Replacements in an antibody Fv against a PARP-type domain

The target was a PARP-type domain-containing protein from unclassified Candidatus Rokubacteria.

Target sequence: MDLQALLLLIRDKLQDGRLPYESIARVWSSPSDGETCDACETRIAKDQSVTEVTLAGDSRGGAAIPFHVVCFQLWDAERRAV

Starting Fv, numbered sequentially along each chain: VH: EVQLQESGPSLVKPSQTLSLTCSVTGDSITSDWVSWIRKFPGNKLEYMGYIKDGGGTYYHPSLKSRISITRDTSKNQHYLQLSSVTTEDTATYYCANKFLDYWGEGTLVTVSA VL: DIVLTQSPATLSVTPGDSVSLSCRASQSVGRVLHWYQQKSHESPRLLIKYAKTLESGIPSRFSGSGSGTDFTLSINSVETEDFGMYFCQQFNNFPETFGGGTKLEIK

All structures and binding effects were computed predictions, not measurements.

In the first round, predicted binding, given heavy-chain Lys98Asn with light-chain Phe91Thr and Glu96Trp, dropped. Lys98, in CDR-H3, had formed a salt bridge with target Glu52, which neutral asparagine could not retain. In CDR-L3, Phe91 had rested against target Val27 and Trp28, and Glu96 against Trp28. The variant could not be placed reliably, so its contacts were unknown. The starting design remained the incumbent, the best so far.

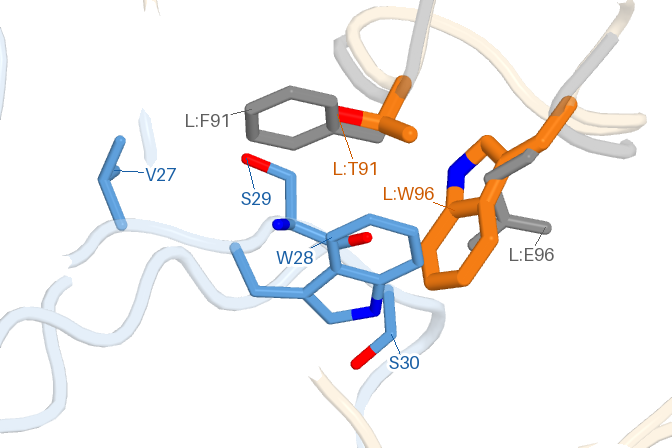
Light-chain Glu96Trp and Phe91Thr, overlaid on the earlier pose near target Val27 to Ser30, with old side chains gray, new ones orange and target residues blue. In every panel, a dashed line is a polar contact in that particular model; a bond that most other predictions lack is treated as absent in the text.

Computed for heavy-chain Lys52Ile and Phe99Asn with light-chain Tyr50Phe was much weaker binding. Lys52, in CDR-H2, had hydrogen-bonded to target Ser30 and paired with Glu35. Phe99, in CDR-H3, had covered target Arg26 to Trp28, while Tyr50, in CDR-L2, had hydrogen-bonded to target Asp76. No dependable pose emerged, but removing a charge, an aromatic ring and a hydroxyl together plausibly cost too much.

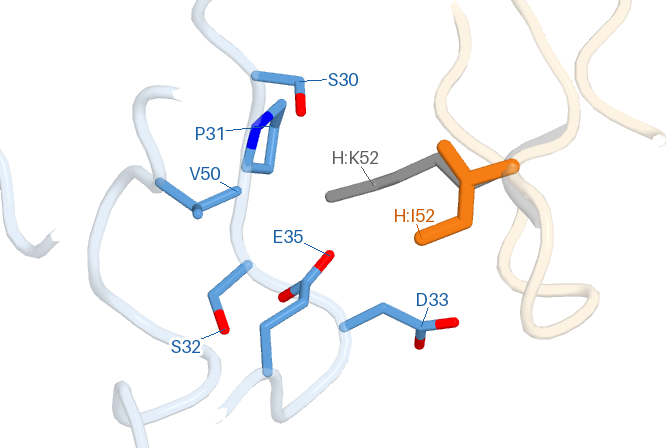
Heavy-chain Lys52Ile, overlaid on the earlier pose near target Ser30, Pro31, Asp33 and Glu35.

The variant with heavy-chain Val34Ile and Tyr58His and light-chain Phe91Ser was predicted to bind much more strongly. Where Phe91 had only packed, Ser91 hydrogen-bonded to the backbone of target Val27 and Ser29 while still touching Trp28. A small polar residue may have let CDR-L3 approach this strand more closely. His58, in CDR-H2, kept the contact with target Pro31 and traded a hydrogen bond to Ser32 for one to Asp33. Position 34 made no steady contact before or after. All three replacements were carried forward.

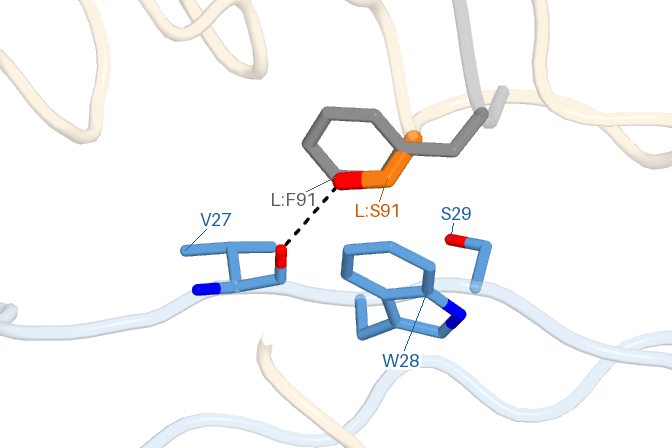
Light-chain Phe91Ser beside target Val27, Trp28 and Ser29.

Owing to heavy-chain Lys98Arg and light-chain Phe94Trp, the modelled complex strengthened. The pose shifted, and Arg98 lay against target Trp28 and hydrogen-bonded to the Ser29 backbone. In CDR-L3, Phe94 had touched only target Pro31, whereas the larger Trp94 spanned Ser29 to Pro31 and bonded through its backbone to Ser29 and Ser49. Light-chain Ser28 also gained hydrogen bonds to target Gln73. The broader contact seemed to outweigh several lost heavy-chain interactions, and this variant became the incumbent.

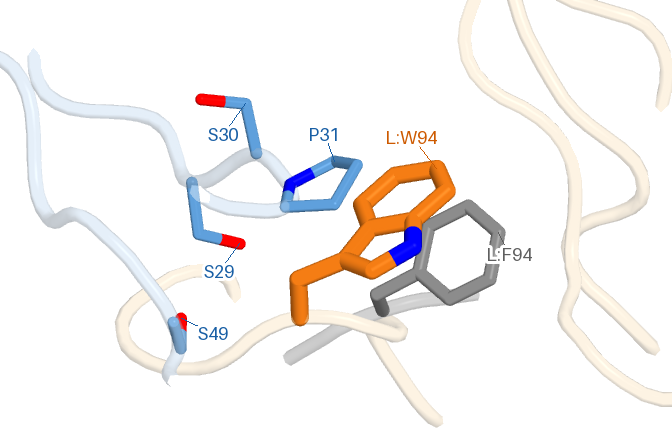
Light-chain Phe94Trp beside target Ser29, Ser30, Pro31 and Ser49.

With light-chain Gly30Ala and Asn93Thr, predicted binding dropped sharply. Gly30, in CDR-L1, had only grazed target Gln73, and alanine made no steady contact. Asn93, in CDR-L3, had touched target Val69 and bonded through its backbone to Ser29, but threonine merely brushed Ser29. Light-chain Ser28 also lost Gln73. Losing glycine's flexibility or adding threonine's branch near the backbone may have disturbed these loops.

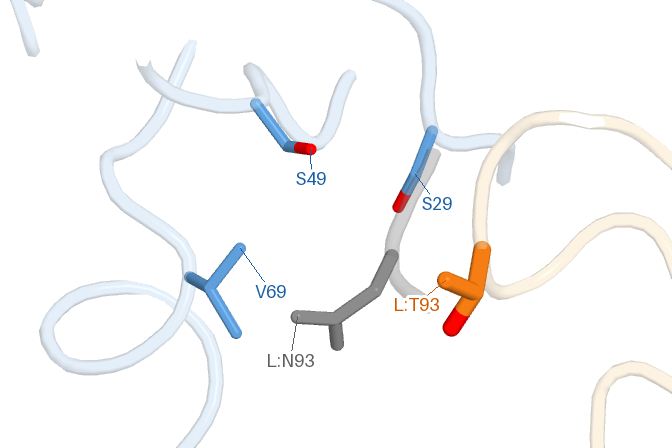
Light-chain Asn93Thr near target Ser29, Ser49 and Val69.

For heavy-chain Phe99Trp with light-chain Gly30Pro and Arg31Gly, far weaker binding was computed. Phe99 had packed against target Arg26 and Trp28, and Arg31, in CDR-L1, had paired with target Asp76. The new arrangement was uncertain. A bulkier ring, a rigid proline and a deleted charge were all possible causes.

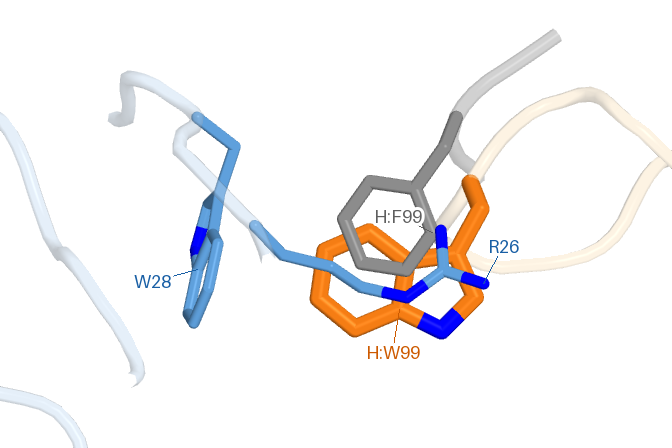
Heavy-chain Phe99Trp near target Arg26 and Trp28.

The light-chain Tyr50Ser and Glu96Asp variant was expected to bind much less strongly. Tyr50 had packed against target Val27 and hydrogen-bonded to its backbone, while Glu96 had bonded to both the side chain and backbone of target Ser29. Both replacements kept the polar group but shortened its reach. That could have mattered, although no reliable pose was available to confirm it.

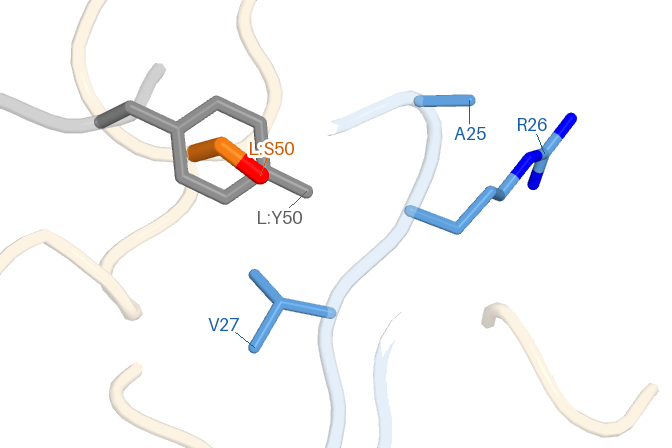
Light-chain Tyr50Ser near target Ala25, Arg26 and Val27.

Heavy-chain Phe99Glu and Asp101Trp with light-chain Trp94Asp greatly weakened the predicted complex. Asp101, in CDR-H3, had formed a salt bridge with target Arg26, and the two aromatic residues had covered much of the target strand from Arg26 to Pro31. The variant's placement was unresolved, but small acids were unlikely to substitute for those broad rings.

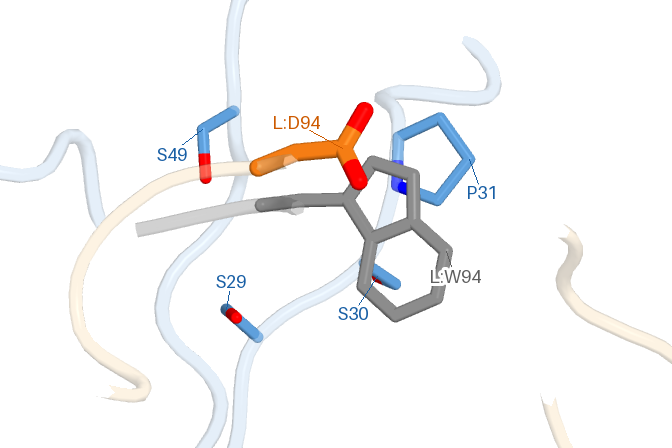
Light-chain Trp94Asp, overlaid on the earlier pose near target Ser29, Ser30, Pro31 and Ser49.

Given light-chain Arg31Phe and Tyr50Pro, expected binding fell steeply. Phe31 gave up the salt bridge to target Asp76 and instead lay against Ile24, Phe72 and Asp76. Pro50 only skimmed target Ile24 and Val27, without tyrosine's hydrogen bond. Heavy-chain Arg98 also lost its hold on the target strand. The new hydrophobic contact apparently could not repay these losses.

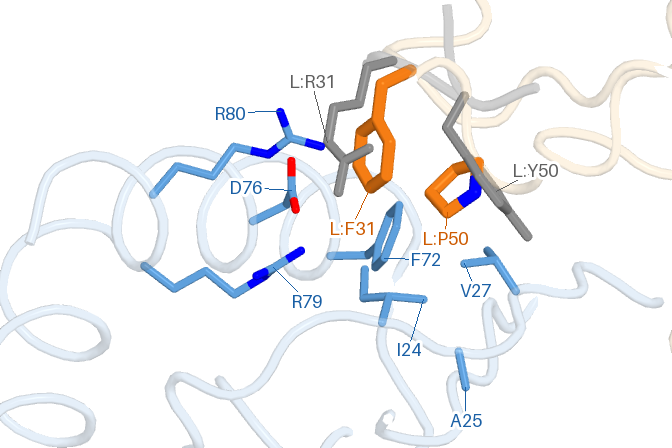
Light-chain Arg31Phe and Tyr50Pro near target Ile24, Val27, Phe72 and Asp76.

Computed for heavy-chain Phe99Glu with light-chain Tyr50Ala was much weaker binding. Glu99 still lay against target Arg26 and Trp28 but formed no salt bridge with the arginine. Ala50 scarcely reached target Val27 and lost the hydrogen bond there. A nearby opposite charge thus did not guarantee an ion pair, though either lost ring could have explained the outcome.

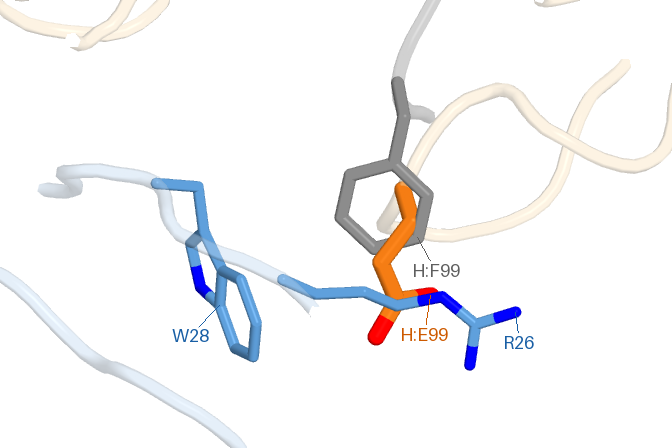
Heavy-chain Phe99Glu beside target Arg26 and Trp28.

The variant with heavy-chain Trp33Val and Tyr50His and light-chain Arg31Glu was predicted to bind far less strongly. Val33, in CDR-H1, lost tryptophan's contact with target Trp28, while His50, in CDR-H2, remained as marginal as the tyrosine. Arg31 had sat close to the like charges of target Arg79 and Arg80, and Glu31 made a salt bridge with Arg80 in place of the one with Asp76. However, light-chain Tyr50 and Glu96 each lost a hydrogen bond to the target strand, which may have mattered more.

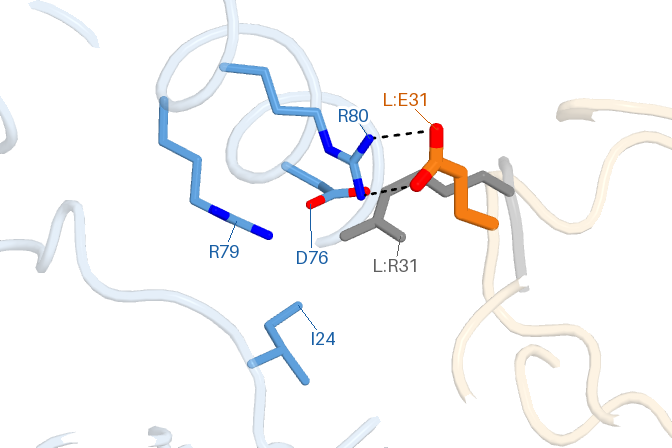
Light-chain Arg31Glu near target Asp76, Arg79 and Arg80.

Owing to heavy-chain Trp33Met and Phe99Tyr with light-chain Asn93Gln, the modelled complex weakened. Tyr99 and Gln93 reproduced their predecessors' contacts, but Met33 no longer held target Trp28, and light-chain Tyr50 lost its bond to the target Val27 backbone. Those losses were plausible causes, although neither was tested alone.

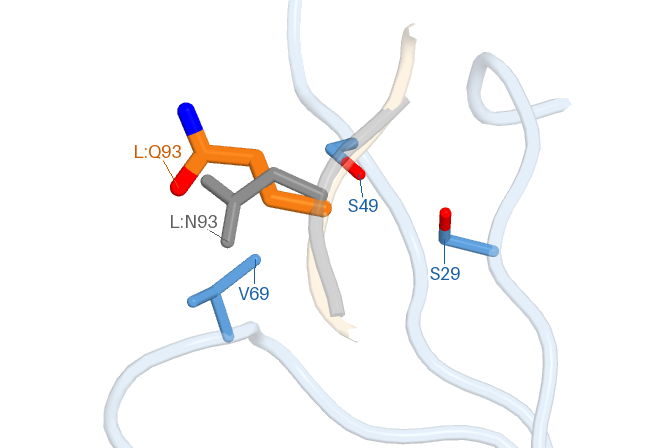
Light-chain Asn93Gln near target Ser29, Ser49 and Val69.

Predicted binding, given heavy-chain Asp101Glu with light-chain Ser28Asp and Arg31Lys, dropped substantially. Glu101 kept the salt bridge to target Arg26. In CDR-L1, Asp28 kept only the backbone bond to target Gln73, and Lys31 lost Asp76 while staying near the positive Arg80. Light-chain Glu96 also lost a bond to target Ser29. Conserving charge evidently did not ensure the same hydrogen-bond geometry.

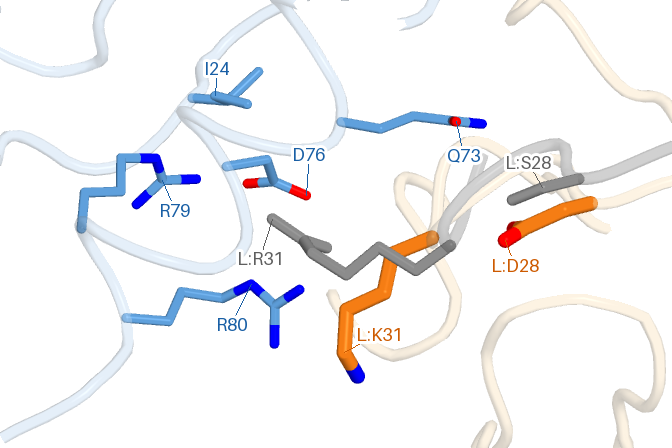
Light-chain Arg31Lys and Ser28Asp near target Gln73, Asp76, Arg79 and Arg80.

For heavy-chain Tyr50Ser and Phe99Thr with light-chain Trp94Ser, much weaker binding was computed. Heavy-chain Tyr50 had made only glancing contact, but Phe99 and Trp94 had both packed against the target strand. No trustworthy pose was obtained. Exchanging three rings for small hydroxyl-bearing side chains presumably left too little surface to hold it.

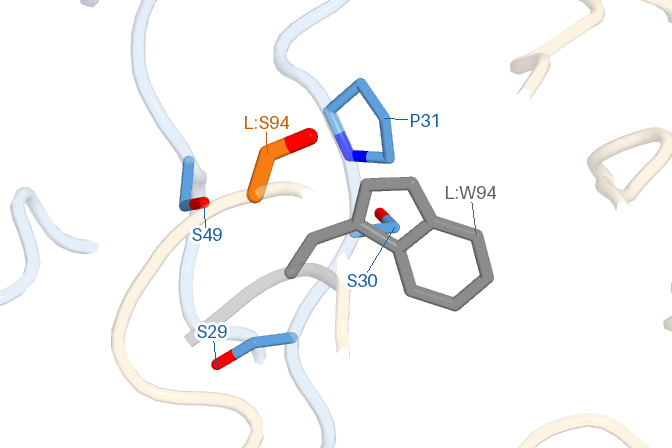
Light-chain Trp94Ser near target Ser29, Ser30, Pro31 and Ser49.

The variant with heavy-chain Arg98Gln and light-chain Val29Leu and Asn92Leu was predicted to bind more strongly. In CDR-L3, Leu92 kept asparagine's backbone bond to target Thr51 and added packing against Val69, Phe72 and Gln73, a partly hydrophobic helix face suited to leucine. Leu29, in CDR-L1, grazed target Gln73 as valine had, and Gln98 gave up most of arginine's contact. Heavy-chain Lys52 and His58 engaged target Asp33, while heavy-chain Trp33 left Trp28 and light-chain Arg31 left Asp76. Leu92 was a likely but unproven contributor, and all three replacements entered the incumbent.

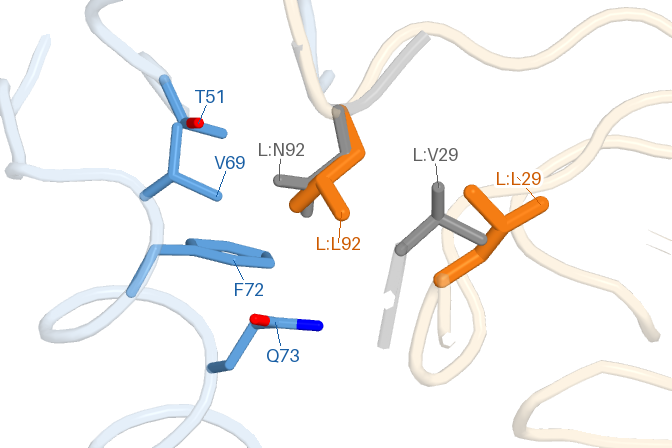
Light-chain Asn92Leu and Val29Leu near target Thr51, Val69, Phe72 and Gln73.

With heavy-chain Gln98Glu and light-chain Leu29Ser and Glu96Leu, the predicted complex weakened greatly. Positions 98 and 29 stayed at the fringe of the interface. Leu96, unable to hydrogen-bond through its side chain, lost both of glutamate's bonds to target Ser29. This seemed the clearest cost, and the return of the bridge from light-chain Arg31 to target Asp76 did not offset it.

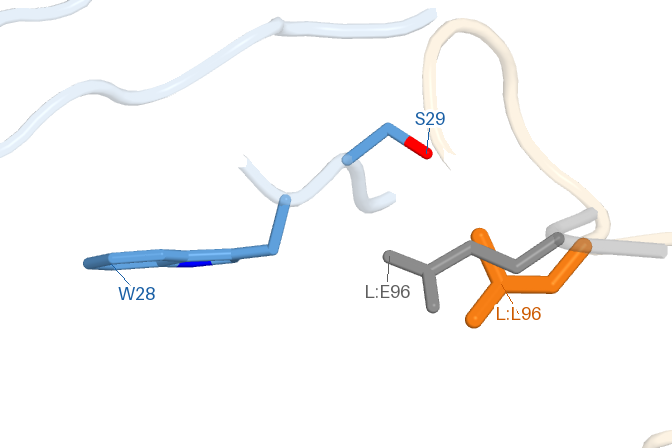
Light-chain Glu96Leu near target Trp28 and Ser29.

Given heavy-chain Asp101Val with light-chain His34Tyr and Asn93Asp, modelled binding dropped. Val101 lost the salt bridge to target Arg26 and made no lasting contact. Tyr34, in CDR-L1, brushed target Val27 as histidine had, while Asp93 kept the bond to target Ser49 and added contact with Val69. The missing ion pair was the likeliest explanation.

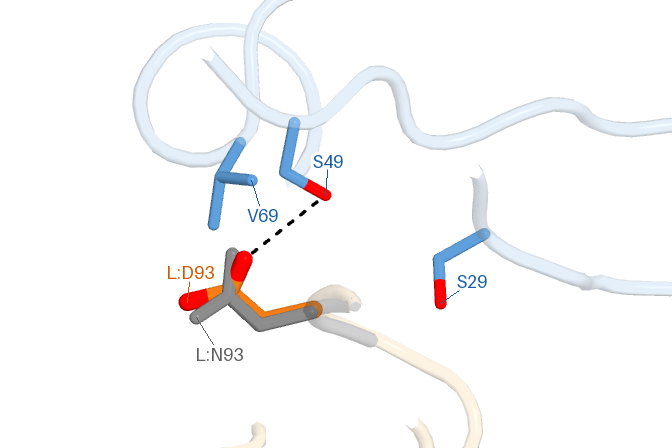
Light-chain Asn93Asp near target Ser29, Ser49 and Val69.

Computed for heavy-chain Asp101Gln with light-chain Leu29Thr and Leu92Gln was far weaker binding. Leu29 had been peripheral, but Gln101 lacked the charge that had paired with target Arg26, and Gln92 put a polar group where leucine had met target Val69 and Phe72. With the pose uncertain, these remained inferences.

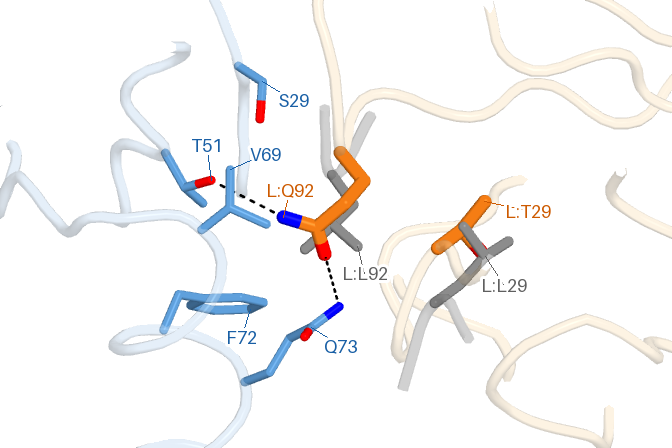
Light-chain Leu92Gln and Leu29Thr near target Thr51, Val69, Phe72 and Gln73.

The best design overall was the incumbent from round fifteen, predicted to bind far more strongly than the start and modelled with a confident interface. It carried heavy-chain Val34Ile, Tyr58His and Lys98Gln, and light-chain Val29Leu, Phe91Ser, Asn92Leu and Phe94Trp.

Final sequence: VH: EVQLQESGPSLVKPSQTLSLTCSVTGDSITSDWISWIRKFPGNKLEYMGYIKDGGGTHYHPSLKSRISITRDTSKNQHYLQLSSVTTEDTATYYCANQFLDYWGEGTLVTVSA VL: DIVLTQSPATLSVTPGDSVSLSCRASQSLGRVLHWYQQKSHESPRLLIKYAKTLESGIPSRFSGSGSGTDFTLSINSVETEDFGMYFCQQSLNWPETFGGGTKLEIK

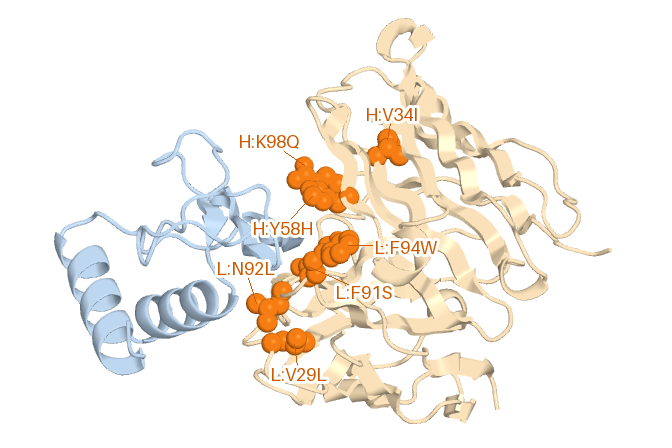
The whole final complex, with the target pale blue, the binder pale orange and side chains differing from the start as orange spheres.

The predictions favored a binder that met the target's Arg26 to Pro31 strand with both hydrogen bonds and aromatic packing. On the light chain, this meant a small polar Ser91, a broad Trp94 and a Glu96 long enough to reach target Ser29. Hydrophobic Leu92 covered the target helix at Val69 and Phe72, while Tyr50 supplied a ring and hydrogen bonds to target Asp76 and Arg79. On the heavy chain, the favored arrangement placed Phe99 against target Arg26 and Trp28, acidic Asp101 opposite Arg26, and Lys52 and His58 beside target Asp33.

The predictions disfavored variants that removed the rings at light-chain 50 and 94 or heavy-chain 99, shortened or neutralized light-chain Glu96, made light-chain 92 polar again, or took the charge from heavy-chain 101. Variants altering light-chain Gly30 or Arg31 also fared poorly. Since replacements always came in groups, these preferences were better supported for combinations than for any single residue.